Side-chain swaps in an antibody Fv against a PqqD family protein

A tyrosine on one helix of the target, a PqqD family protein from Knoellia sinensis, marks a hydrophobic patch beside an exposed strand edge. All structures and binding effects described here are computed, not measured.

Target sequence: MMFRVPDSVAYDVIEADSDHGIGSQAGAAETVYLLSLPDGVPLVLSGMGAILWLLAAEGVTDVASAVASATGESVGSIEPLIRDYLESLVADGLLEHRPV

Starting design: VH: QVQLVQSGAEVKKPGASVKLSCKASGFTFTNSIISWVRQAPGQGLEWMGEIYVDDGNTNYAQKFQGRVTITADTSTSTAYMELSSLRSEDTAVYYCARADIKPSFPGFFMYIPGFDSWGQGTLVTVSS VL: DIQMTQSPSSLSASVGDKVTITCHASQGIMKALAWYQQKPGKAPKPLIYAASRLQSGVPSRFSGGGSGADYTLTISSLQPEDFATYYCQQGYDPPFTFGQGTKVEIK

This is the structural model for those sequences.
């Protein structure tokens, strides 16, 4: 299933300050800031939630398979959680389904 | 109801450390980001850092890097802030404050910016 | 770091007056703006989140607005319990900085 960012959603990818953060690790930790225009509330995604939104926003065909490949997790163990999360973002208007 | 109850006032000498506590009740502690904010006498509010209670990740303001450590104990629903190498300019009221993470899956952090609950504050006095 | 500048630093007003406080961010913050009320010796009280949304239990005489870098807090008819110091805070990019405060005093 493919997704895209609705035209009404503004976003920014905000990198934690890796030069200065004690809790930061090597490489950038990404935070995604979302705002549905014109009257939505700002919403912050971080951790795995930010990564999943970014993969979906890029139009990755199968987000669960991409994550399974990258992490070594089985697709079956993570797919239901990822699907439920991404569908919750669709319900909130932060993603929309894209015809395949 | 959401509550954050902080430990009592502290008096410290320069060079010492202080560790403050912030006990949470009325919400799922792991569904929160706990920040520490201080206010020197007659001054404004200053954000020091935060902890994502679910996974223990922390972010600190650069000004406090190397001196501040924020932790959380999920078994007691308590956040802690330790500030080391105290100076007289660290005299302030220290607050803990909560940002609510929307109920979701572990490691999937989604929240609205801002604090919806504050502790009562803890006065730390640093003097010779 | 994002600098937050409130205006005015203080004001005197009477009960029933309309009060407007402004908050300017040194860059756009995508409505990640909160307002707090603080009385002497007390913790800050949340008033507004997301620039314009009232926290639970906050009277409807309080309202917030703005976008980009410029935001306002309005009290439509000042009440005796509203004399306090008000702070804005950006929640966009850490450190999550506050404005310097606006003290609202009785005239």
């Amino acid at each position: 299933m493919m997704f895209r960012v609705p035209d009404s959603v503004a976003y920014d990818v905000i990198e934690a300050d890796s030069d200065h953060g004690i809790g930061s690790q090597a490489g950038a930790a990404e935070t995604v800031y979302l705002l549905s225009l014109p009257d939505g509330v700002p919403l912050v995604l971080s951790g795995m939630g930010a990564i999943l939104w970014l993969l979906a926003a890029e139009g990755v065909t199968d987000v669960a398979s991409a994550v399974a490949s990258a992490t070594g997790e089985s697709v079956g163990s993570i797919e239901p959680l990822i699907r439920d999360y991404l569908e919750s973002l669709v319900a909130d208007g932060l993603l929309e389904h894209r015809p395949v | 109801q959401v509550q954050l109850v902080q430990s009592g006032a502290e008096v410290k000498k320069p060079g010492a450390s202080v560790k403050l506590s912030c006990k949470a009740s009325g919400f799922t502690f792991t569904n929160s980001i706990i920040s520490w904010v201080r206010q020197a006498p007659g001054q404004g509010l200053e954000w020091m850092g935060e902890i994502y209670v679910d996974d223990g990740n922390t972010n600190y303001a650069q000004k406090f890097q190397g001196r501040v450590t924020i932790t959380a104990d999920t078994s007691t629903s308590t956040a802690y802030m330790e500030l080391s190498s105290l100076r007289s300019e660290d005299t302030a009221v220290y607050y803990c404050a909560r940002a609510d993470i929307k109920p979701s899956f572990p490691g999937f952090f989604m929240y609205i910016p801002g604090f919806d609950s504050w502790g009562q504050g803890t006065l730390v006095t640093v003097s010779s | 770091d994002i600098q937050m500048t409130q205006s005015p630093s203080s004001l005197s007003a009477s009960v029933g007056d309309k009060v407007t406080i402004t908050c300017h961010a040194s860059q756009g913050i995508m409505k990640a703006l909160a307002w707090y009320q603080q009385k002497p010796g007390k913790a800050p009280k949340p008033l507004i989140y997301a620039a314009s949304r009232l926290q639970s239990g906050v009277p409807s005489r309080f309202s917030g607005g703005g976008s980009g870098a410029d935001y306002t807090l309005t009290i439509s008819s000042l009440q005796p319990e509203d004399f306090a110091t008000y702070y804005c805070q950006q929640g966009y990019d850490p450190p999550f900085t506050f404005g310097q405060g606006t003290k609202v005093e009785i005239k």

Numbering runs sequentially along each chain, not by an antibody scheme. Binder residues carry VH or VL, and unprefixed residues are the target's. Initially, CDR-H3 follows the strand at Val44 and Ser46 and reaches the patch around Tyr85, while VL covers the neighbouring sheet and loop.

VH F109Y adds a hydroxyl to a CDR-H3 phenylalanine that rests against Ser46 and pairs with its backbone. The prediction is no appreciable change from the starting design, which is retained. Tyrosine keeps the backbone hydrogen bond without the packing, suggesting that either ring serves here.

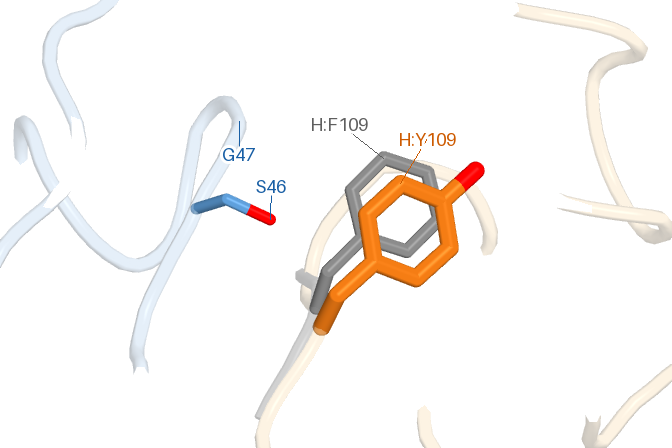
VH F109Y is shown near Ser46 and Gly47, with the old side chain gray, the new one orange and target residues blue. Dashes in these pictures mark polar contacts in a single prediction; only those that persist from model to model count as bonds in the text.

VH P113D with VL A32R/Y92F replaces a proline lying on Pro42 and Val44, an alanine grazing Pro42, and a tyrosine that hydrogen-bonds to Asp12 and contacts Ile14 and Tyr33. Relative to the start, the variant is a poorer predicted binder. Its placement is uncertain, but a charge on nonpolar surface or the missing hydroxyl could be responsible.

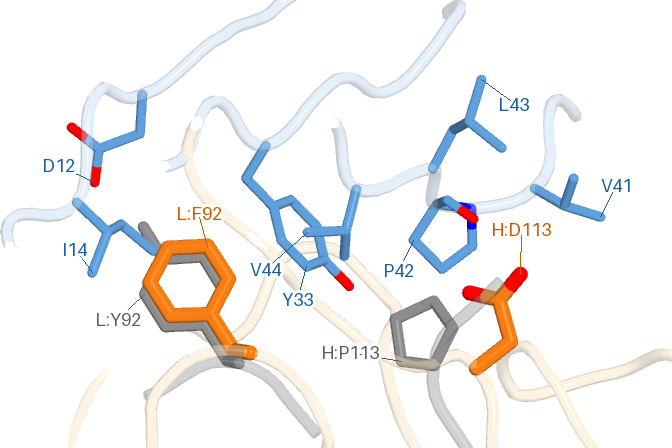
VL Y92F and VH P113D are overlaid on the earlier pose near Asp12, Tyr33, Pro42 and Val44.

VH F108H/P113L with VL D93T changes that proline, an aspartate at the fringe of Ile14, and the phenylalanine seated among Met48, Gly49, Leu52 and Tyr85. The swaps greatly weaken predicted binding. No reliable pose emerges, though polar histidine plausibly suits the hydrophobic patch poorly.

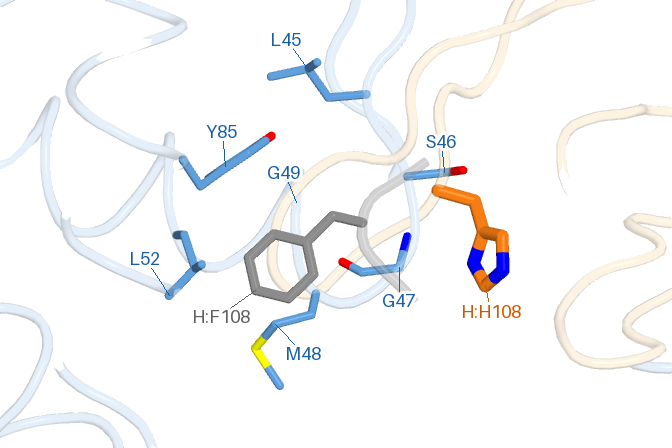
VH F108H is overlaid on the earlier pose near Met48, Gly49, Leu52 and Tyr85.

VH G107A/Y111E with VL A32F/G91N alters a glycine backbone-bonded to Met48, a tyrosine that pairs with and covers Val44, and small VL residues skimming Pro42 and Tyr33. The modelled hold becomes much looser. Losing the ring over Val44 may contribute, but the complex is too uncertain to say.

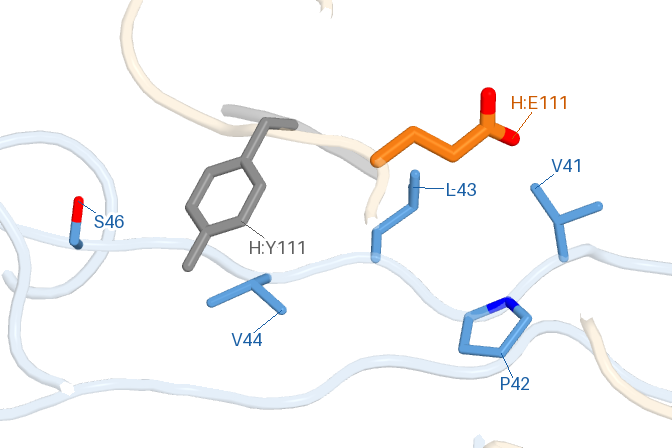
VH Y111E is shown with the target segment around Val44.

VH A99T/S104T/F109Y combines the tyrosine at Ser46 with swaps at two CDR-H3 positions lacking steady target contact. The result is a predicted improvement and becomes the best design so far. Neither threonine settles on the target, and VH Tyr109 keeps its backbone bond. Elsewhere, VH Lys102 gains a salt bridge to Asp92 and the VL Gly91 backbone bonds to Tyr33. Since the tyrosine alone is neutral, the threonines may help shape the loop.

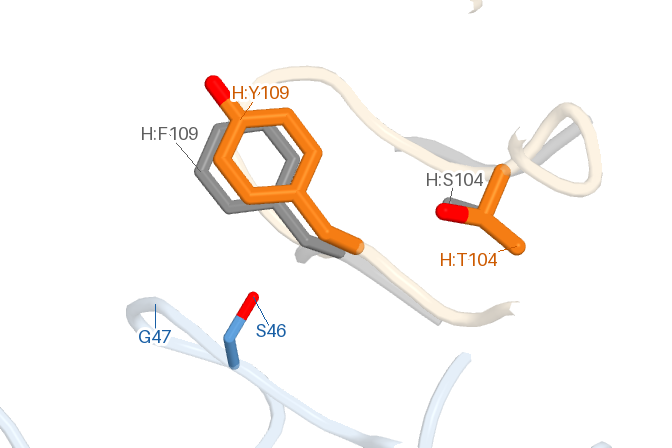
VH S104T/F109Y is shown with Ser46 and Gly47.

VH P113A with VL F96Y changes the proline on Pro42 and Val44 and a CDR-L3 ring just reaching Tyr33. Relative to the best design so far, this is a poorer predicted binder. Alanine only brushes Val44, the new tyrosine stays peripheral, and the Asp92 salt bridge disappears. Lost proline packing is a likely cause.

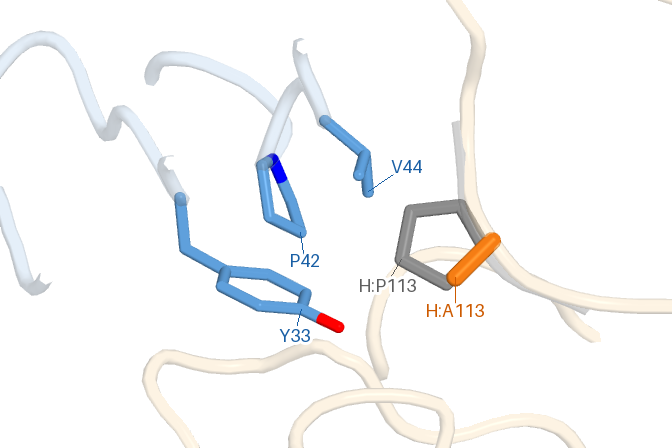
VH P113A is shown with Tyr33, Pro42 and Val44.

VH K102I/P113Y with VL G91S/Y92E replaces the lysine paired with Asp92, the same proline, the glycine bonded to Tyr33, and the tyrosine spanning Asp12, Ile14 and Tyr33. These swaps weaken computed binding. No dependable structure results, although glutamate could be repelled by Asp12 where tyrosine offers a hydrogen bond.

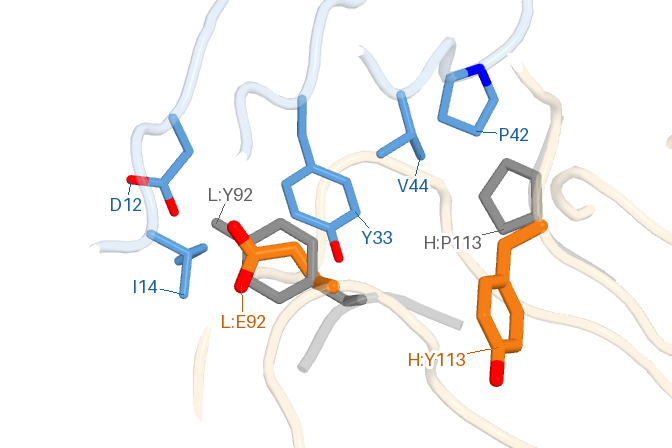
VL Y92E and VH P113Y are shown with Asp12, Ile14, Tyr33, Pro42 and Val44.

VH Y111I exchanges only the tyrosine lying along Val44. The predicted hold is looser, and the binding geometry is unresolved. Isoleucine is hydrophobic and favors strands, so the position appears to need something more, perhaps the ring's broad face.

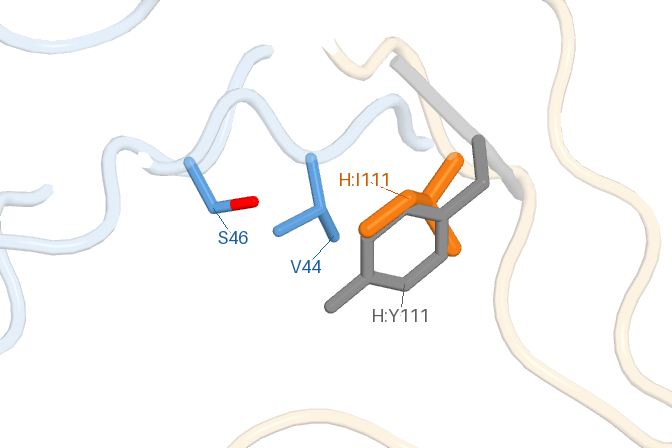
VH Y111I is shown with Val44 and Ser46.

VH Y109F with VL A50L/G91A/Y92T restores phenylalanine at Ser46 and changes the CDR-L2 alanine against Val41 and Pro42, along with the CDR-L3 pair bonded to Tyr33. The prediction is a large regression, without a trustworthy pose. Leucine may crowd a close contact, and threonine is probably too short to reach Asp12 and Ile14 as tyrosine does.

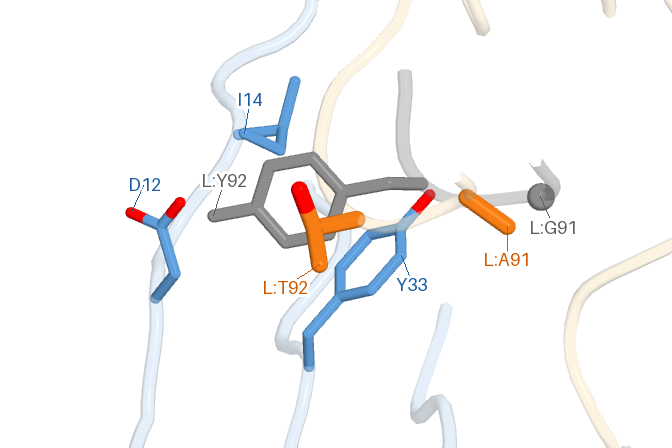
VL G91A/Y92T is shown with Asp12, Ile14 and Tyr33.

VH G107D/P113L with VL R53V alters the glycine bonded to Met48, the proline on Pro42 and Val44, and an arginine that touches Val41 and bonds to the Asp39 backbone. Relative to the best design so far, the variant is expected to bind far more poorly. Its contacts cannot be placed, so the cost cannot be assigned to any one swap.

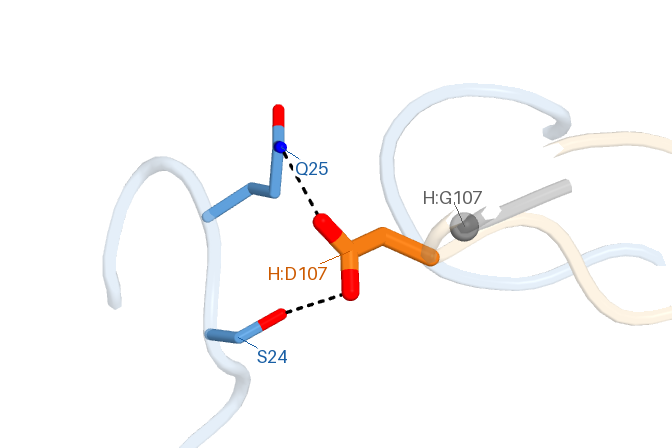
VH G107D is shown with Ser24 and Gln25.

VL G91L adds a side chain to the glycine whose backbone bonds to Tyr33. It greatly strengthens predicted binding and is carried forward. That bond persists, VH Tyr52 gains a hydrogen bond to Ser46, VH Gln62 meets Asp19, and VL Met30 meets Tyr33, while the Asp92 salt bridge is lost. Leucine adds no target contact itself, so it may act by bracing the surrounding loops.

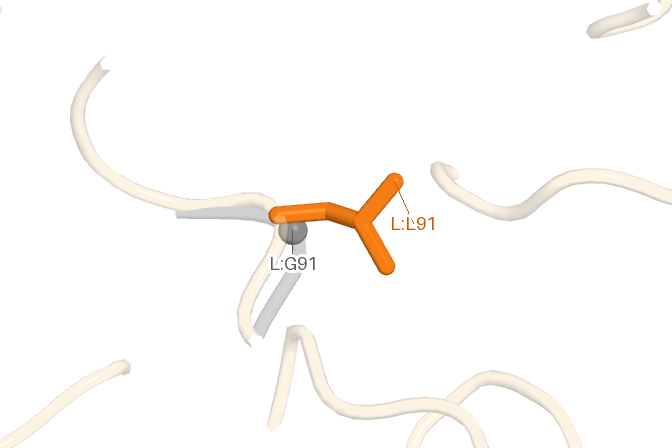
VL G91L is shown with no target residue near enough to draw.

VH F105G/F108M removes two rings from the helical face, the first on Leu81, Asp84 and Tyr85 and the second in the Met48 patch. The modelled hold is tighter, and both swaps are adopted. Methionine keeps its predecessor's contacts. Glycine makes no steady contact, but VH Thr104 now reaches Tyr85 and VH Pro106 reaches Leu81, suggesting that a more flexible loop resettles against the helix.

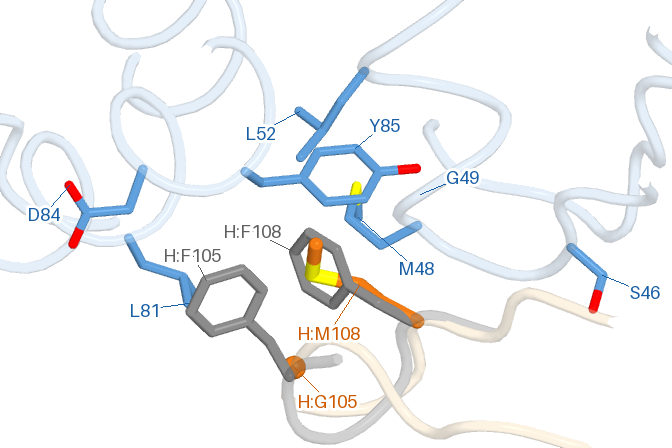
VH F105G/F108M is shown with Met48, Leu52, Leu81, Asp84 and Tyr85.

VH P103I/G107R/M108F with VL F96Y changes a proline without steady contact, the glycine bonded to Met48, the new methionine, and the ring skirting Tyr33. This is a predicted improvement and becomes the best design so far. VH Arg107 lies against Met48 and bonds backbone to backbone with Met48 and Gly49, while VH Phe108 now extends to Leu81 and Ile82. VH Tyr109 gains packing against Ser46 and Gly47, although VL Arg53 loses its Asp39 bond. The other two swapped residues make little or no contact. Fuller coverage of the patch may explain the gain, but no swap is isolated.

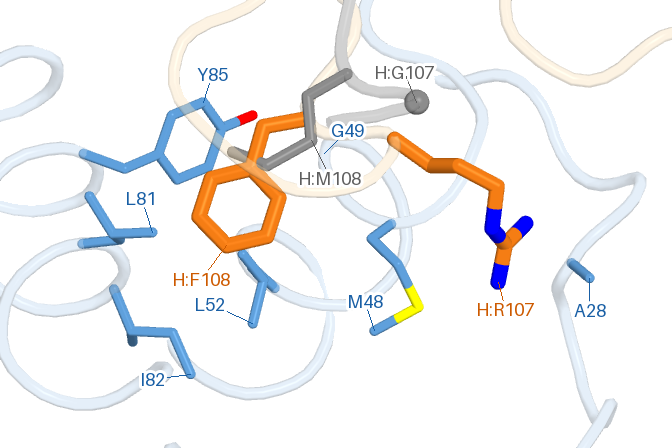
VH G107R/M108F is shown with Met48, Gly49, Leu52, Leu81, Ile82 and Tyr85.

VH Y111R with VL L91M replaces the tyrosine on Val44 and the leucine bonded to Tyr33. Relative to the best design so far, this is a far poorer predicted binder. Arginine keeps the Val44 contacts, but the pose shifts, methionine scarcely reaches Tyr33, and VH Phe108 leaves Ile82. These flexible replacements may support the loops less well.

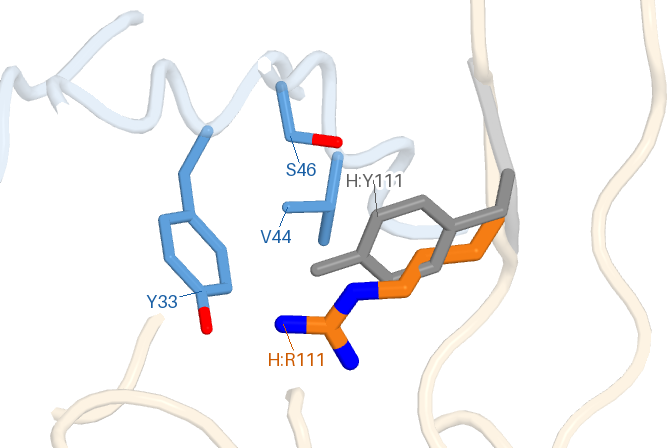
VH Y111R is shown with Tyr33, Val44 and Ser46.

VH T104F/R107V/Y109T with VL M30I changes a threonine grazing Leu81 and Tyr85, the arginine on Met48, the tyrosine over Ser46 and Gly47, and a CDR-L1 methionine spanning Ala10, Tyr11, Tyr33 and Leu35. The swaps sharply weaken computed binding and yield no credible pose. Short, branched side chains may lack the reach of those they replace.

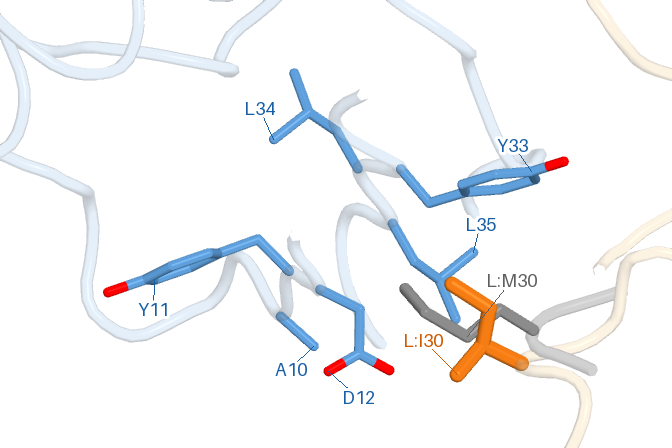
VL M30I is shown with Ala10, Tyr11, Tyr33 and Leu35.

VH P113E puts a charge in place of the proline on Pro42 and Val44. The predicted hold is far looser. Glutamate merely grazes Val41, the binder shifts, and the bonds from VH Tyr52 to Ser46 and VH Arg107 to Met48 break. Proline probably supplies both a nonpolar fit and a backbone restraint that aligns the loop.

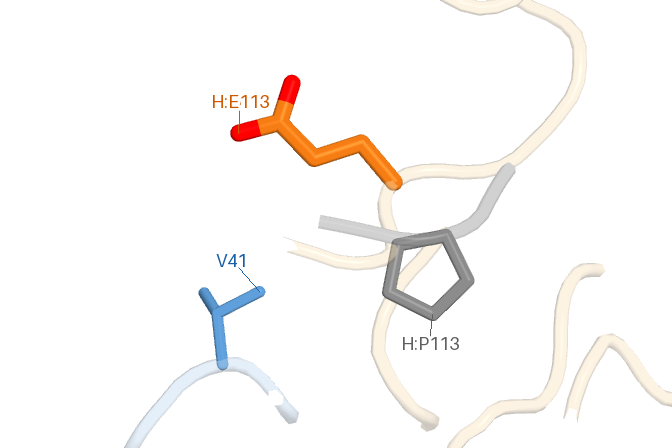
VH P113E is shown near Val41, with the old binder overlaid on the new pose.

VH Y109N shortens the residue covering Ser46 and Gly47. The prediction is a large regression. Asparagine keeps the backbone bond but not the packing, VH Tyr52 loses its Ser46 bond, and VH Phe108 loses Ile82. Given the earlier equivalence of phenylalanine and tyrosine, the ring seems to matter more than the hydroxyl.

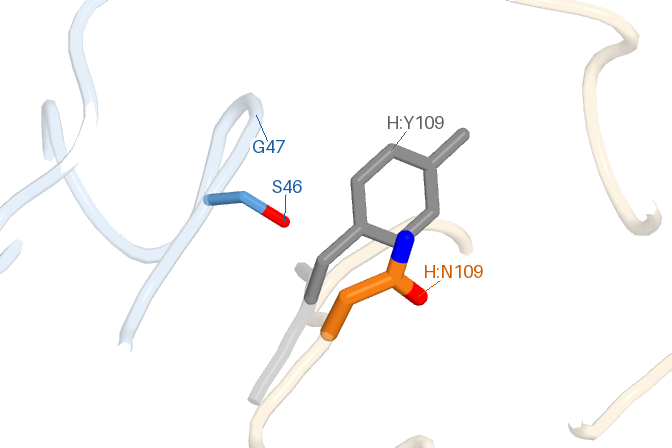
VH Y109N is shown with Ser46 and Gly47.

VH T104K/Y109Q changes the same tyrosine and the threonine bordering Leu81 and Tyr85. Relative to the best design so far, the variant is a much poorer predicted binder. Lysine contacts Tyr85 and forms a salt bridge with Asp92, and glutamine hydrogen-bonds to Ser46, but backbone pairing with Ser46 and Met48 is lost. The new polar contacts apparently cannot offset the missing ring.

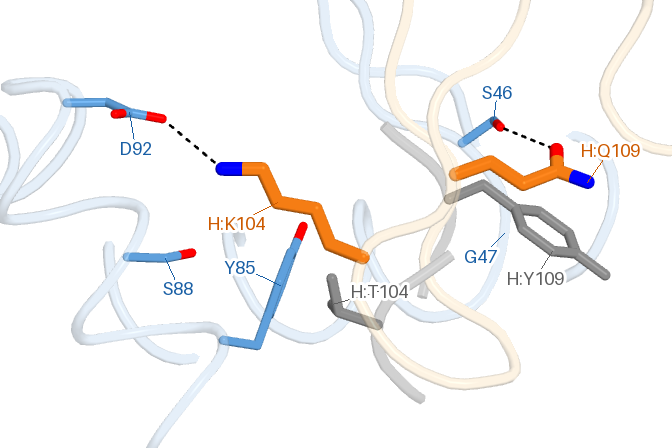
VH T104K/Y109Q is shown with Ser46, Gly47, Tyr85 and Asp92.

The overall best design carries VH A99T/P103I/S104T/F105G/G107R/F109Y and VL G91L/F96Y. It has a confidently modelled interface and is predicted to bind far better than the start.

Final design: VH: QVQLVQSGAEVKKPGASVKLSCKASGFTFTNSIISWVRQAPGQGLEWMGEIYVDDGNTNYAQKFQGRVTITADTSTSTAYMELSSLRSEDTAVYYCARTDIKITGPRFYMYIPGFDSWGQGTLVTVSS VL: DIQMTQSPSSLSASVGDKVTITCHASQGIMKALAWYQQKPGKAPKPLIYAASRLQSGVPSRFSGGGSGADYTLTISSLQPEDFATYYCQQLYDPPYTFGQGTKVEIK

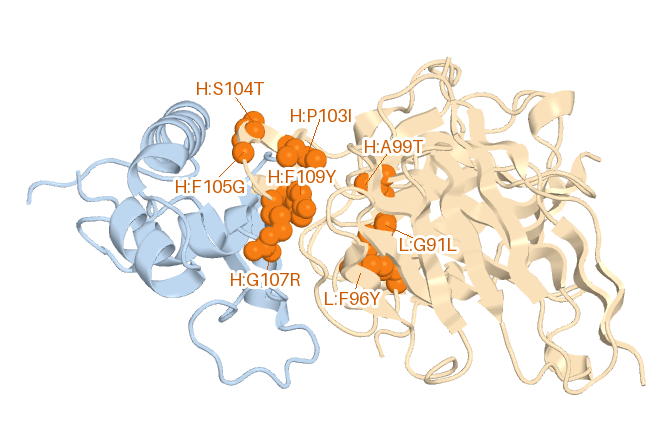
The whole final complex is shown with the target pale blue, the binder pale orange and side chains that differ from the start as orange spheres.

The predictions favor a CDR-H3 that pairs its backbone with Val44, Ser46, Met48 and Gly49 and covers the adjacent surface with largely nonpolar side chains. That means proline at VH 113, tyrosine at VH 111, an aromatic ring at VH 109, and phenylalanine or methionine at VH 108 for the Tyr85 patch. VH Met110 and VH Tyr52 add support, and arginine fits at VH 107. In VL, leucine at 91 is the clearest single gain, while VL Met30 and VL Tyr92 cover the sheet around Tyr33 and VL Ala50 sits against Val41 and Pro42, although these three are varied only in combination. The predictions disfavor replacing VH Pro113, especially with an acid, removing the rings at VH 109 and VH 111, and trading packing and backbone pairing for a peripheral salt bridge.